# Fitting a nanobody to a Novosphingobium monooxygenase

A tryptophan and a scattering of small hydrophobic side chains lie among arginines and acidic residues, on a surface that is part helix and part strand. The chemical problem is to cover the oily parts without burying a charge or leaving a hydrogen bond unsatisfied. The site belongs to an antibiotic biosynthesis monooxygenase from Novosphingobium, and the binder is a nanobody. All structures here are models, and every effect on binding is a prediction drawn from them, with nothing measured.

Target sequence: MLLVIGHLRFPAGARAGVLAALAEITRETRAEPGCLFYDFAEDVLEPDCFRVSEGWRDAEALRGHWASAHMDRFRAAREALGMSERVVTLYETAGPTEI

Starting nanobody: QVQLVESGGGLVQAEGSLRLSCLVSGDDIFYAGMGWYRQAPGKQREFVARIVGSDKTEYADSVRGRFTISKDNSKKTLYLQMGSLQPEDTAVYYCRLVSINEYWGQGTQVTVSS

Computed backbone of the complex, before any changes:
């Protein structure tokens, strides 16, 4: 199981367009084979910061996501919306432990 | 850190051929796709060709049948064989690699004279 954790930043004036783009990529990504979860959330203290959490069954599933047509559209949308920062980290895990 | 270095560009007559190379260096072994894009003066960067996964190739309609993308994993090199070149193919050609990050090379100029 692979995790991708991070955040994106955008100009405050782009918020409506950002929310629309995030909703679109979220809907399309959640339908992908091997997507376990895919979530964006606004940071409670920083309204221009959008946090992402992704879970992927294996490396092949994550590669399929990165090479997808909807990811290409999302990359173009991020640039057009003036994304100022993207920090993401990949974690390899043995999988979840239920508590 | 991944770095991409393109080579093989230059000046060529219409109907000529060129082979572009893109050397991939760095420790990122988790690649999703590799491809070529181009940008003519005053235009947006546009898709040319890509390899997705191990062997799926895709081409822009404008180059299908004239260009061939390939890779050599042992040399960490992506190739673009360009045939039947036309003046409209004149552009800076960029290598792109997609993983957790998106990487671009510096570009190599291709100029097709009539």
């Amino acid at each position: 199981m692979l995790l991708v954790i991070g955040h994106l930043r955008f100009p405050a004036g782009a918020r409506a367009g950002v929310l629309a783009a995030l909703a679109e990529i979220t809907r399309e990504t959640r339908a992908e084979p091997g997507c376990l979860f895919y979530d964006f959330a606004e940071d409670v203290l920083e309204p221009d910061c959008f946090r992402v959490s992704e879970g992927w069954r294996d490396a092949e599933a994550l590669r399929g996501h990165w090479a997808s047509a909807h990811m290409d559209r999302f990359r173009a949308a991020r640039e057009a919306l003036g994304m100022s920062e993207r920090v993401v980290t990949l974690y390899e895990t043995a999988g979840p432990t239920e508590i | 850190q991944v770095q991409l270095v393109e080579s093989g560009g230059g000046l060529v007559q219409a109907e000529g051929s060129l082979r572009l190379s893109c050397l991939v260096s760095g420790d990122d072994i988790f690649y999703a796709g590799m491809g070529w894009y181009r940008q003519a003066p005053g235009k947006q960067r546009e898709f040319v060709a890509r390899i997705v996964g191990s062997d799926k190739t895709e081409y822009a309609d404008s180059v299908r049948g004239r260009f061939t993308i390939s890779k050599d994993n042992s040399k960490k090199t992506l190739y673009l064989q360009m045939g039947s070149l036309q003046p409209e193919d004149t552009a800076v050609y960029y290598c792109r690699l997609v993983s957790i990050n998106e990487y671009w090379g510096q570009g190599t100029q291709v100029t097709v004279s009539s």

Numbering runs sequentially along each chain and follows no antibody scheme. Each step edits the template, meaning the best nanobody so far. At first this is the starting sequence, which has no reliable placement on the target.

Step 1. The edits are p.Tyr31Asp in CDR1 and p.Ser99Tyr in CDR3, where neither old residue has a dependable contact. The variant is predicted to bind worse, and both are dropped. It also lacks a convincing pose, so contacts cannot explain the difference.

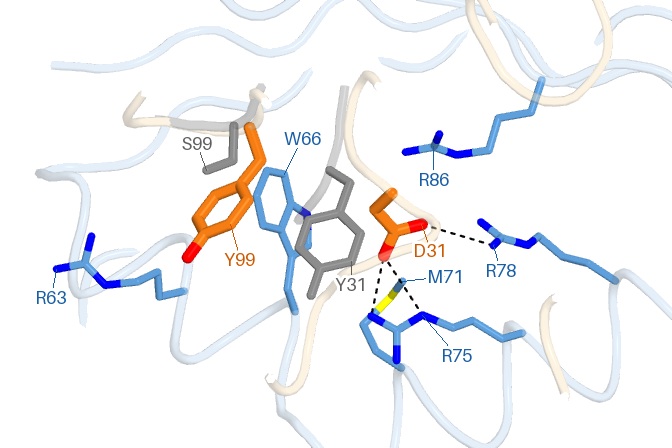
Edits p.Tyr31Asp and p.Ser99Tyr near target Arg63, Trp66 and Arg75, with the old binder laid onto the new pose, old side chains gray, new ones orange and target residues blue. Dashes in these pictures mark polar contacts in a single prediction; some don't hold up in repeat predictions, and the text doesn't count them.

Step 2. Next come p.Gly33Val in CDR1 and p.Lys56Arg in CDR2, again at positions without established contacts. This is a far better predicted binder and becomes the template. A defined pose appears, with Val33 against the target's Arg63 and Ala67, while Arg56 only grazes target Gly64. Valine plausibly supplies a nonpolar surface that glycine lacks, though neither edit is tried alone.

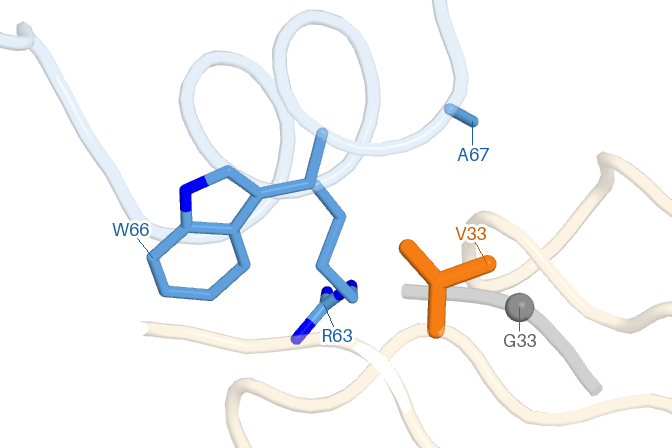
Edit p.Gly33Val beside target Arg63, Trp66 and Ala67.

Step 3. This step combines p.Phe30Gly, p.Gly53Asn, p.Ile100Lys and p.Asn101Trp. Phe30 rests on target Ala59 and makes a backbone hydrogen bond to Arg63, while Gly53 brushes Glu60 and Arg63. Ile100 lies against target Val4, Trp66, Val88 and Leu90, and both it and Asn101 hydrogen-bond to Arg86. The variant is predicted to bind far worse, with no trustworthy pose. Putting lysine's charge in a hydrophobic patch is one possible cause among several.

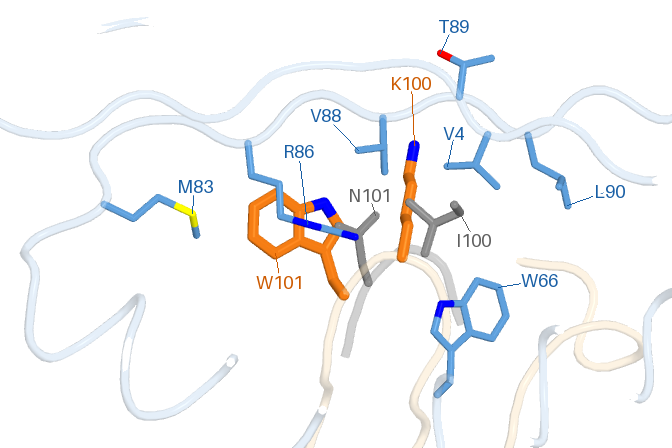
Edits p.Ile100Lys and p.Asn101Trp with target Val4, Trp66, Arg86, Val88 and Leu90.

Step 4. With p.Gly53Arg and p.Asn101Gly, the changes fall on a light touch at target Glu60 and Arg63 and on a hydrogen bond to target Arg86. The result is a much poorer predicted binder whose placement is uncertain. Arginine may crowd or repel the target's Arg63, and glycine has no side chain to offer Arg86.

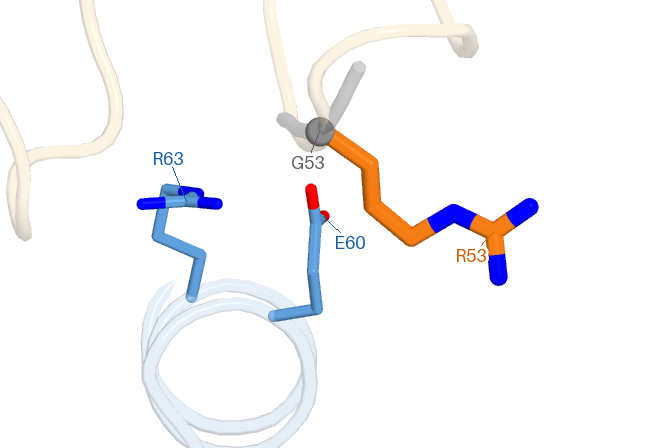
Edit p.Gly53Arg near target Glu60 and Arg63.

Step 5. A single edit, p.Tyr31Leu, replaces a CDR1 ring that contacts target Leu2, Ala59, Trp66, Leu90 and Glu92 and hydrogen-bonds to that glutamate. The nanobody is predicted to bind far worse, so tyrosine stays. Leu31 only skims its neighbors, and although Ile100 gains target Thr89, binder residues Phe30, Val52 and Ser54 each lose a contact. In this setting, the shorter side chain seems to loosen both CDR1 and CDR2.

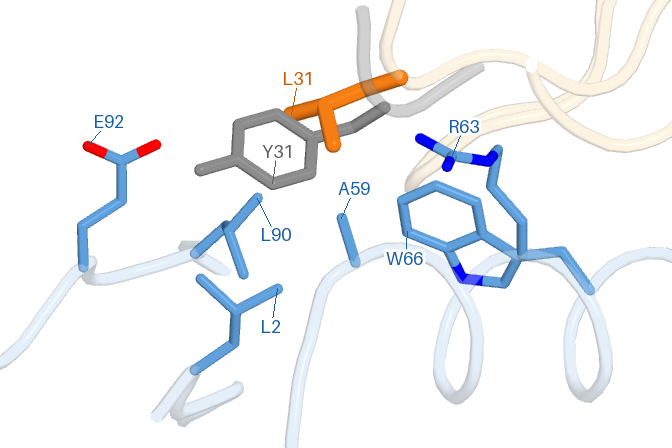
Edit p.Tyr31Leu among target Leu2, Ala59, Trp66, Leu90 and Glu92.

Step 6. Here p.Arg50Asn, p.Ser54Leu and p.Arg56His in CDR2 join p.Ser99Asp. Arg50 lies against target Ala67 and hydrogen-bonds to its backbone, Ser54 bonds to Glu60, Arg56 grazes Gly64, and Ser99 both touches and bonds to Trp66. The variant is a far poorer predicted binder with no settled pose. Disturbing several polar contacts at once probably contributes.

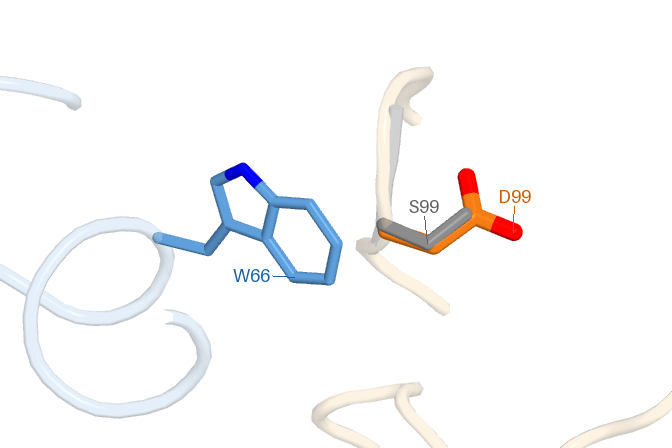
Edit p.Ser99Asp next to target Trp66.

Step 7. The edit p.Val52Ile adds one carbon to a CDR2 residue that sits on target Arg63 and Ala67, with a backbone hydrogen bond to Arg63. This design is predicted to bind better and takes over as the template. Ile52 keeps the same partners, so the gain may come from a snugger fit against the helix.

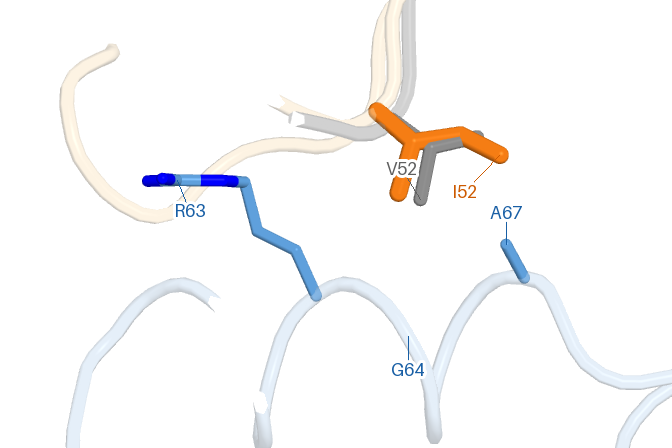
Edit p.Val52Ile with target Arg63, Gly64 and Ala67.

Step 8. In CDR3, p.Val98Ile and p.Ser99Tyr enlarge two residues that lean on target Trp66. The pair makes a poorer predicted binder and is set aside. Ile98 now also reaches target Arg75 and Tyr99 reaches Leu90, but the binder's Tyr31 loses Trp66. The added bulk may be displacing a useful neighbor.

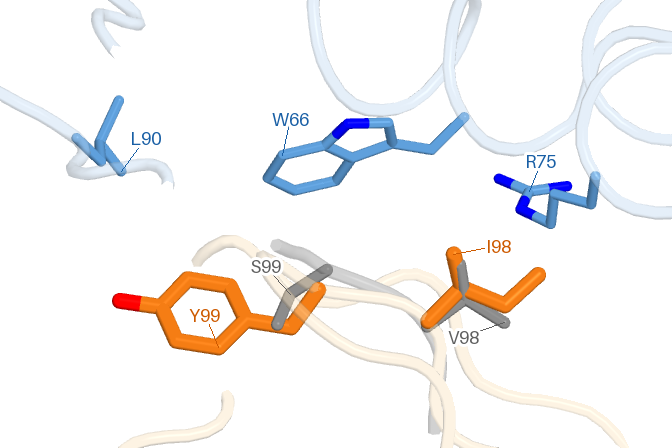
Edits p.Val98Ile and p.Ser99Tyr with target Trp66, Arg75 and Leu90.

Step 9. The edits are p.Ile52Pro, p.Val98Ile, p.Ser99Ala and p.Ile100Phe. Ile52 holds target Arg63 and Ala67, the other three touch Trp66, and Ile100 also meets Val88, Leu90 and Arg86. The variant is predicted to bind much worse. Phe100 shifts to target Leu8, Arg86 and Val88, and the CDR3 backbone finds new bonds to Arg75 and Arg78. Meanwhile, Pro52 loses its backbone bond and the binder's Arg50 lets go of Ala67. The new contacts apparently fail to repay the weakened hold on the helix.

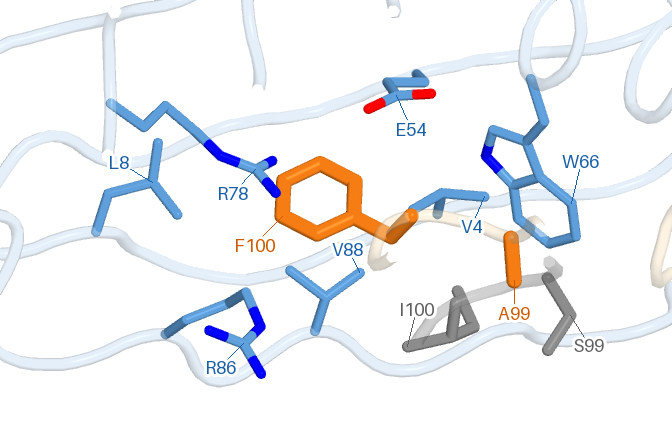
Edits p.Ile100Phe and p.Ser99Ala near target Leu8, Trp66, Arg78, Arg86 and Val88.

Step 10. Now p.Tyr31Leu is made on the Ile52 template, where the tyrosine still spans target Leu2, Ala59, Trp66, Leu90 and Glu92. It is predicted to bind worse. Leu31 keeps only Ala59, Phe30 loses that same residue, and Ile100 trades Trp66 for Thr89. Alone, leucine seems unable to replace the ring's reach and its hydrogen bond to Glu92.

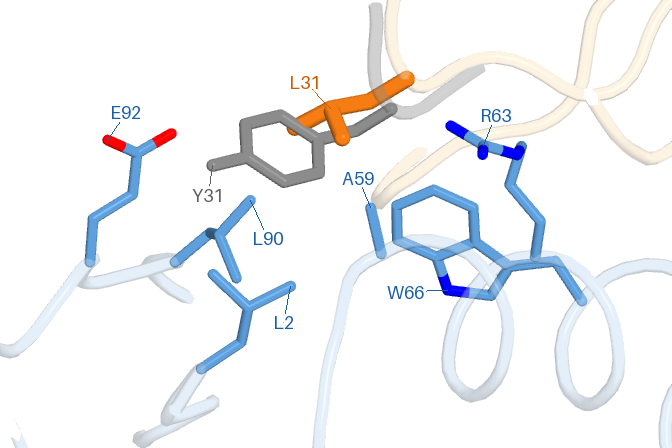
Edit p.Tyr31Leu on the Ile52 template, with target Ala59, Trp66 and Glu92.

Step 11. This variant carries p.Ile52Thr, p.Val98Met, p.Ile100Tyr and p.Asn101Gln. The old residues cover target Arg63 and Ala67, Trp66, the Val88 and Leu90 patch, and Arg86, respectively. It is a far poorer predicted binder and cannot be placed reliably. Adding hydroxyl groups at two nonpolar contacts may be part of the cost.

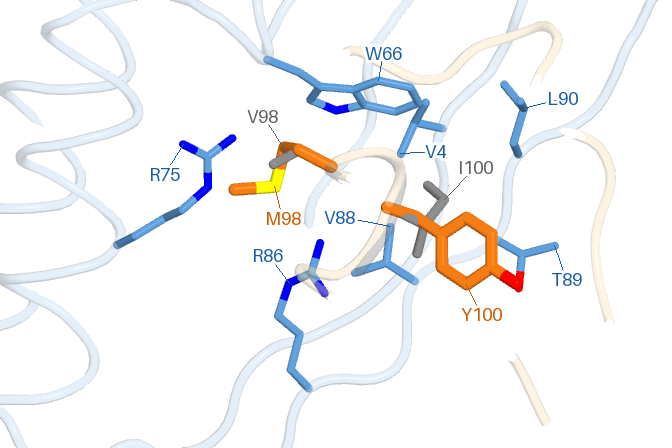
Edits p.Ile100Tyr and p.Val98Met near target Trp66, Val88 and Leu90, with the variant laid onto the earlier design's pose.

Step 12. The lone edit p.Ser99Asn changes a small residue resting on target Trp66. The design is predicted to bind worse, and serine remains. Asn99 touches the same tryptophan, so the contacts leave the loss unexplained.

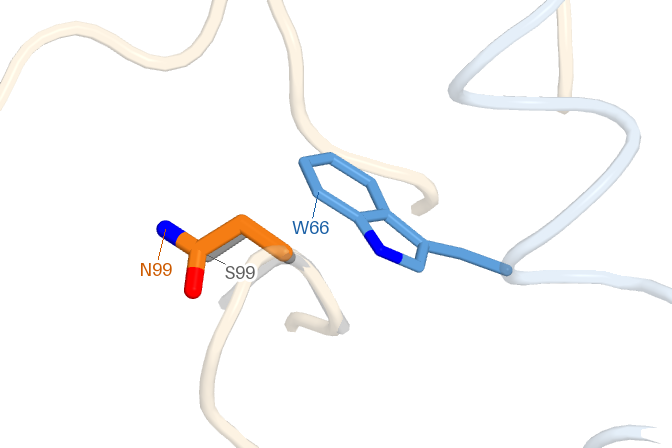
Edit p.Ser99Asn beside target Trp66.

Step 13. Here p.Tyr31Leu, p.Val98Leu, p.Ser99Asn and p.Ile100Leu arrive together. All four old residues touch target Trp66, with Tyr31 also bonding to Glu92 and Ile100 covering Val88 and Leu90. The combination is a better predicted binder and becomes the template. Leu31 meets target Ala59 and Trp66, Leu98 extends to Arg75, and Asn99 makes a backbone bond to Trp66. Leu100 adds Val4 and Thr89, while Phe30 gives up Ala59. Since the edits at 31 and 99 each hurt alone, the residues probably fit around the tryptophan as a group, and no one edit can take the credit.

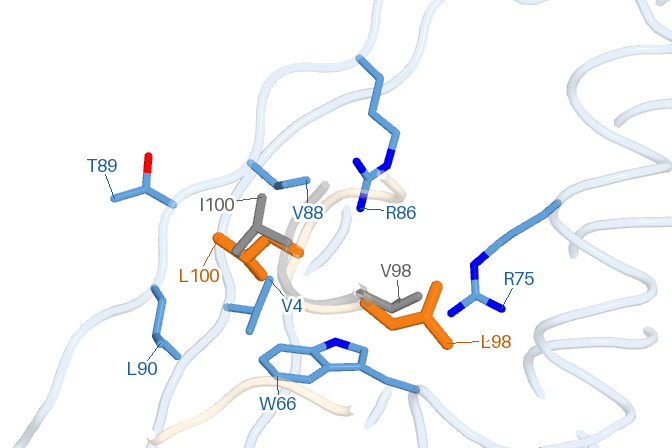
Edits p.Ile100Leu and p.Val98Leu with target Val4, Trp66, Arg75, Val88, Thr89 and Leu90.

Step 14. The set is p.Ala32Tyr, p.Arg50Ile, p.Ile52Glu and p.Asn99Val. Ala32 brushes target Arg63, Arg50 bonds to Ala67, Ile52 touches both, and Asn99 sits on Trp66. The variant is predicted to bind far worse, without a credible pose. Losing Arg50's hydrogen bond and putting a charge at the closely packed position 52 are both plausible causes.

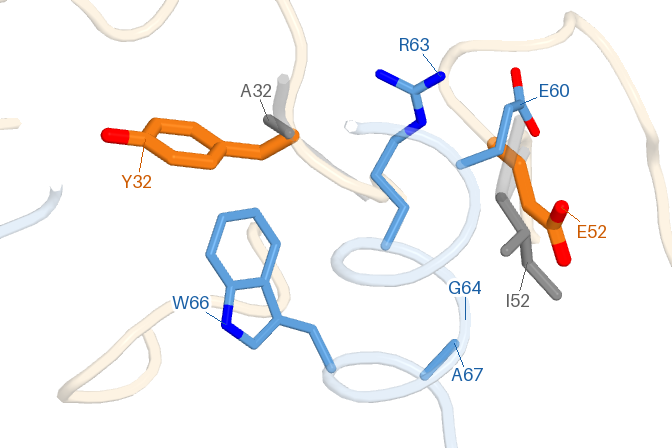
Edits p.Ile52Glu and p.Ala32Tyr near target Glu60, Arg63 and Ala67, with the variant laid onto the earlier design's pose.

Step 15. This step makes p.Phe30Lys, p.Ser54Tyr, p.Arg96Lys and p.Asn99Phe. Phe30, Ser54 and Asn99 make backbone bonds to target Arg63, Glu60 and Trp66, respectively, and Arg96 forms a salt bridge with Asp72. A much poorer predicted binder results. Lys30 keeps its bond, but Tyr54 has no lasting contact and Lys96 hardly reaches Asp72. Phe99 gains target Leu90 while losing its bond to Trp66, and Leu31 leaves Ala59. The lost polar links probably outweigh the extra packing.

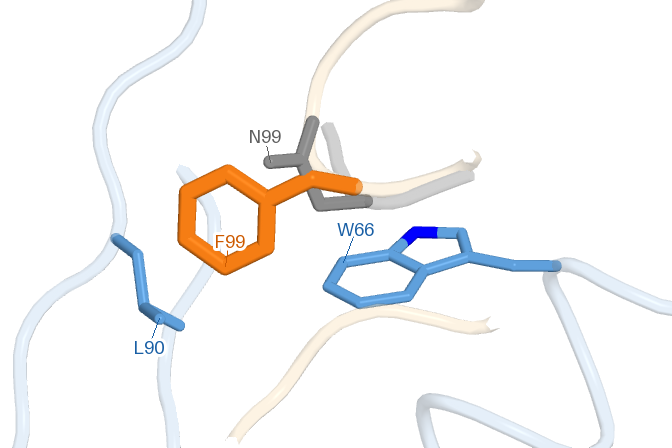
Edit p.Asn99Phe with target Trp66 and Leu90.

Step 16. The edits p.Ala32Leu, p.Ile52Lys, p.Arg96Gly and p.Asn99Tyr replace residues facing target Arg63, Ala67, Asp72 and Trp66. This nanobody is predicted to bind far worse, and its position is unresolved. Glycine cannot form the salt bridge, and Lys52 would bring a like charge to the target's Arg63, so either could contribute.

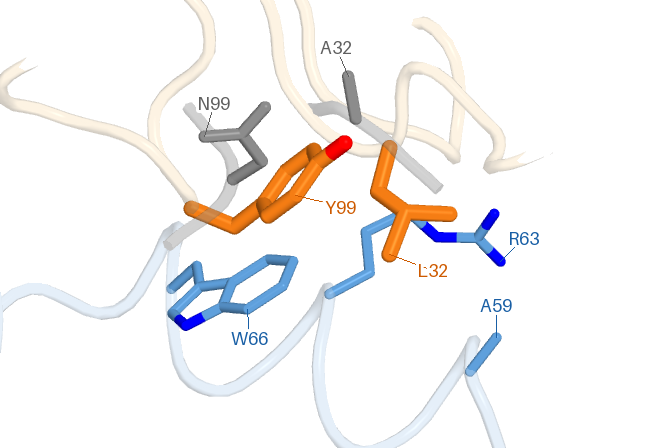
Edits p.Asn99Tyr and p.Ala32Leu near target Ala59, Arg63 and Trp66.

Step 17. In CDR1, p.Phe30Gly and p.Val33Tyr alter a residue whose backbone bonds to target Arg63 and another that lies on Arg63 and Ala67. The variant is a far poorer predicted binder with no dependable pose, so the template stands. Tyrosine may be too large for valine's space, and glycine may make the loop too flexible.

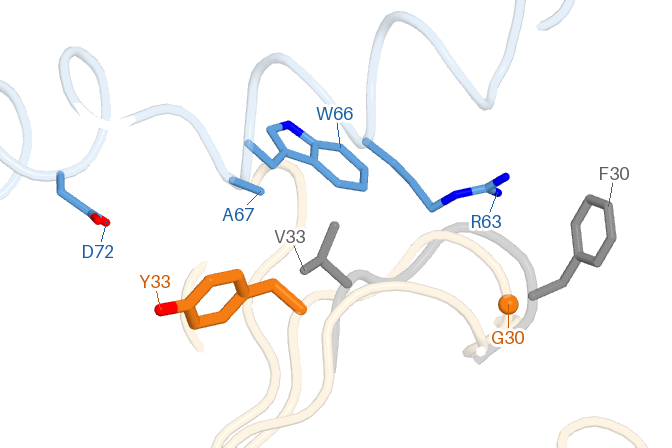
Edits p.Val33Tyr and p.Phe30Gly near target Arg63, Trp66, Ala67 and Asp72.

The best design is the one from step 13, which carries p.Tyr31Leu, p.Gly33Val, p.Val52Ile, p.Lys56Arg, p.Val98Leu, p.Ser99Asn and p.Ile100Leu. It is predicted to bind far better than the start, with a confidently modeled interface.

Final nanobody: QVQLVESGGGLVQAEGSLRLSCLVSGDDIFLAVMGWYRQAPGKQREFVARIIGSDRTEYADSVRGRFTISKDNSKKTLYLQMGSLQPEDTAVYYCRLLNLNEYWGQGTQVTVSS

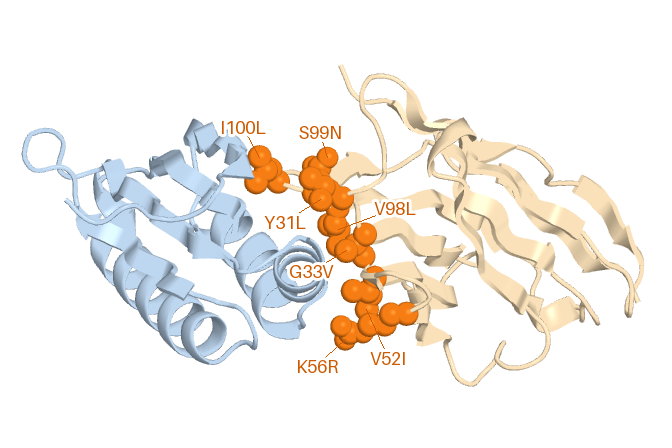
The whole final complex, with the target pale blue, the binder pale orange and the side chains that differ from the start as orange spheres.

For this target, the predictions favor medium-sized aliphatic side chains at the center of the interface. The binder's Val33 and Ile52 cover target Arg63 and Ala67. Its Leu31, Leu98, Asn99 and Leu100 surround target Trp66, with Leu100 reaching the strand patch of Val4, Val88, Thr89 and Leu90. Those four are best carried as a set, since Tyr31 and Ser99 are preferred when either position changes alone.

Around this core, the models favor keeping the polar links from binder to target: Arg50 to the Ala67 backbone, Ser54 to Glu60, Arg96 to Asp72, Asn101 to Arg86, and the backbone at 30 and 52 to Arg63. They disfavor designs with aromatic rings at binder positions 33, 99 or 100, charges at 52 or 100, proline or threonine at 52, or glycine at 30, 96 or 101. Each of these appears only alongside other edits, so its individual cost remains uncertain.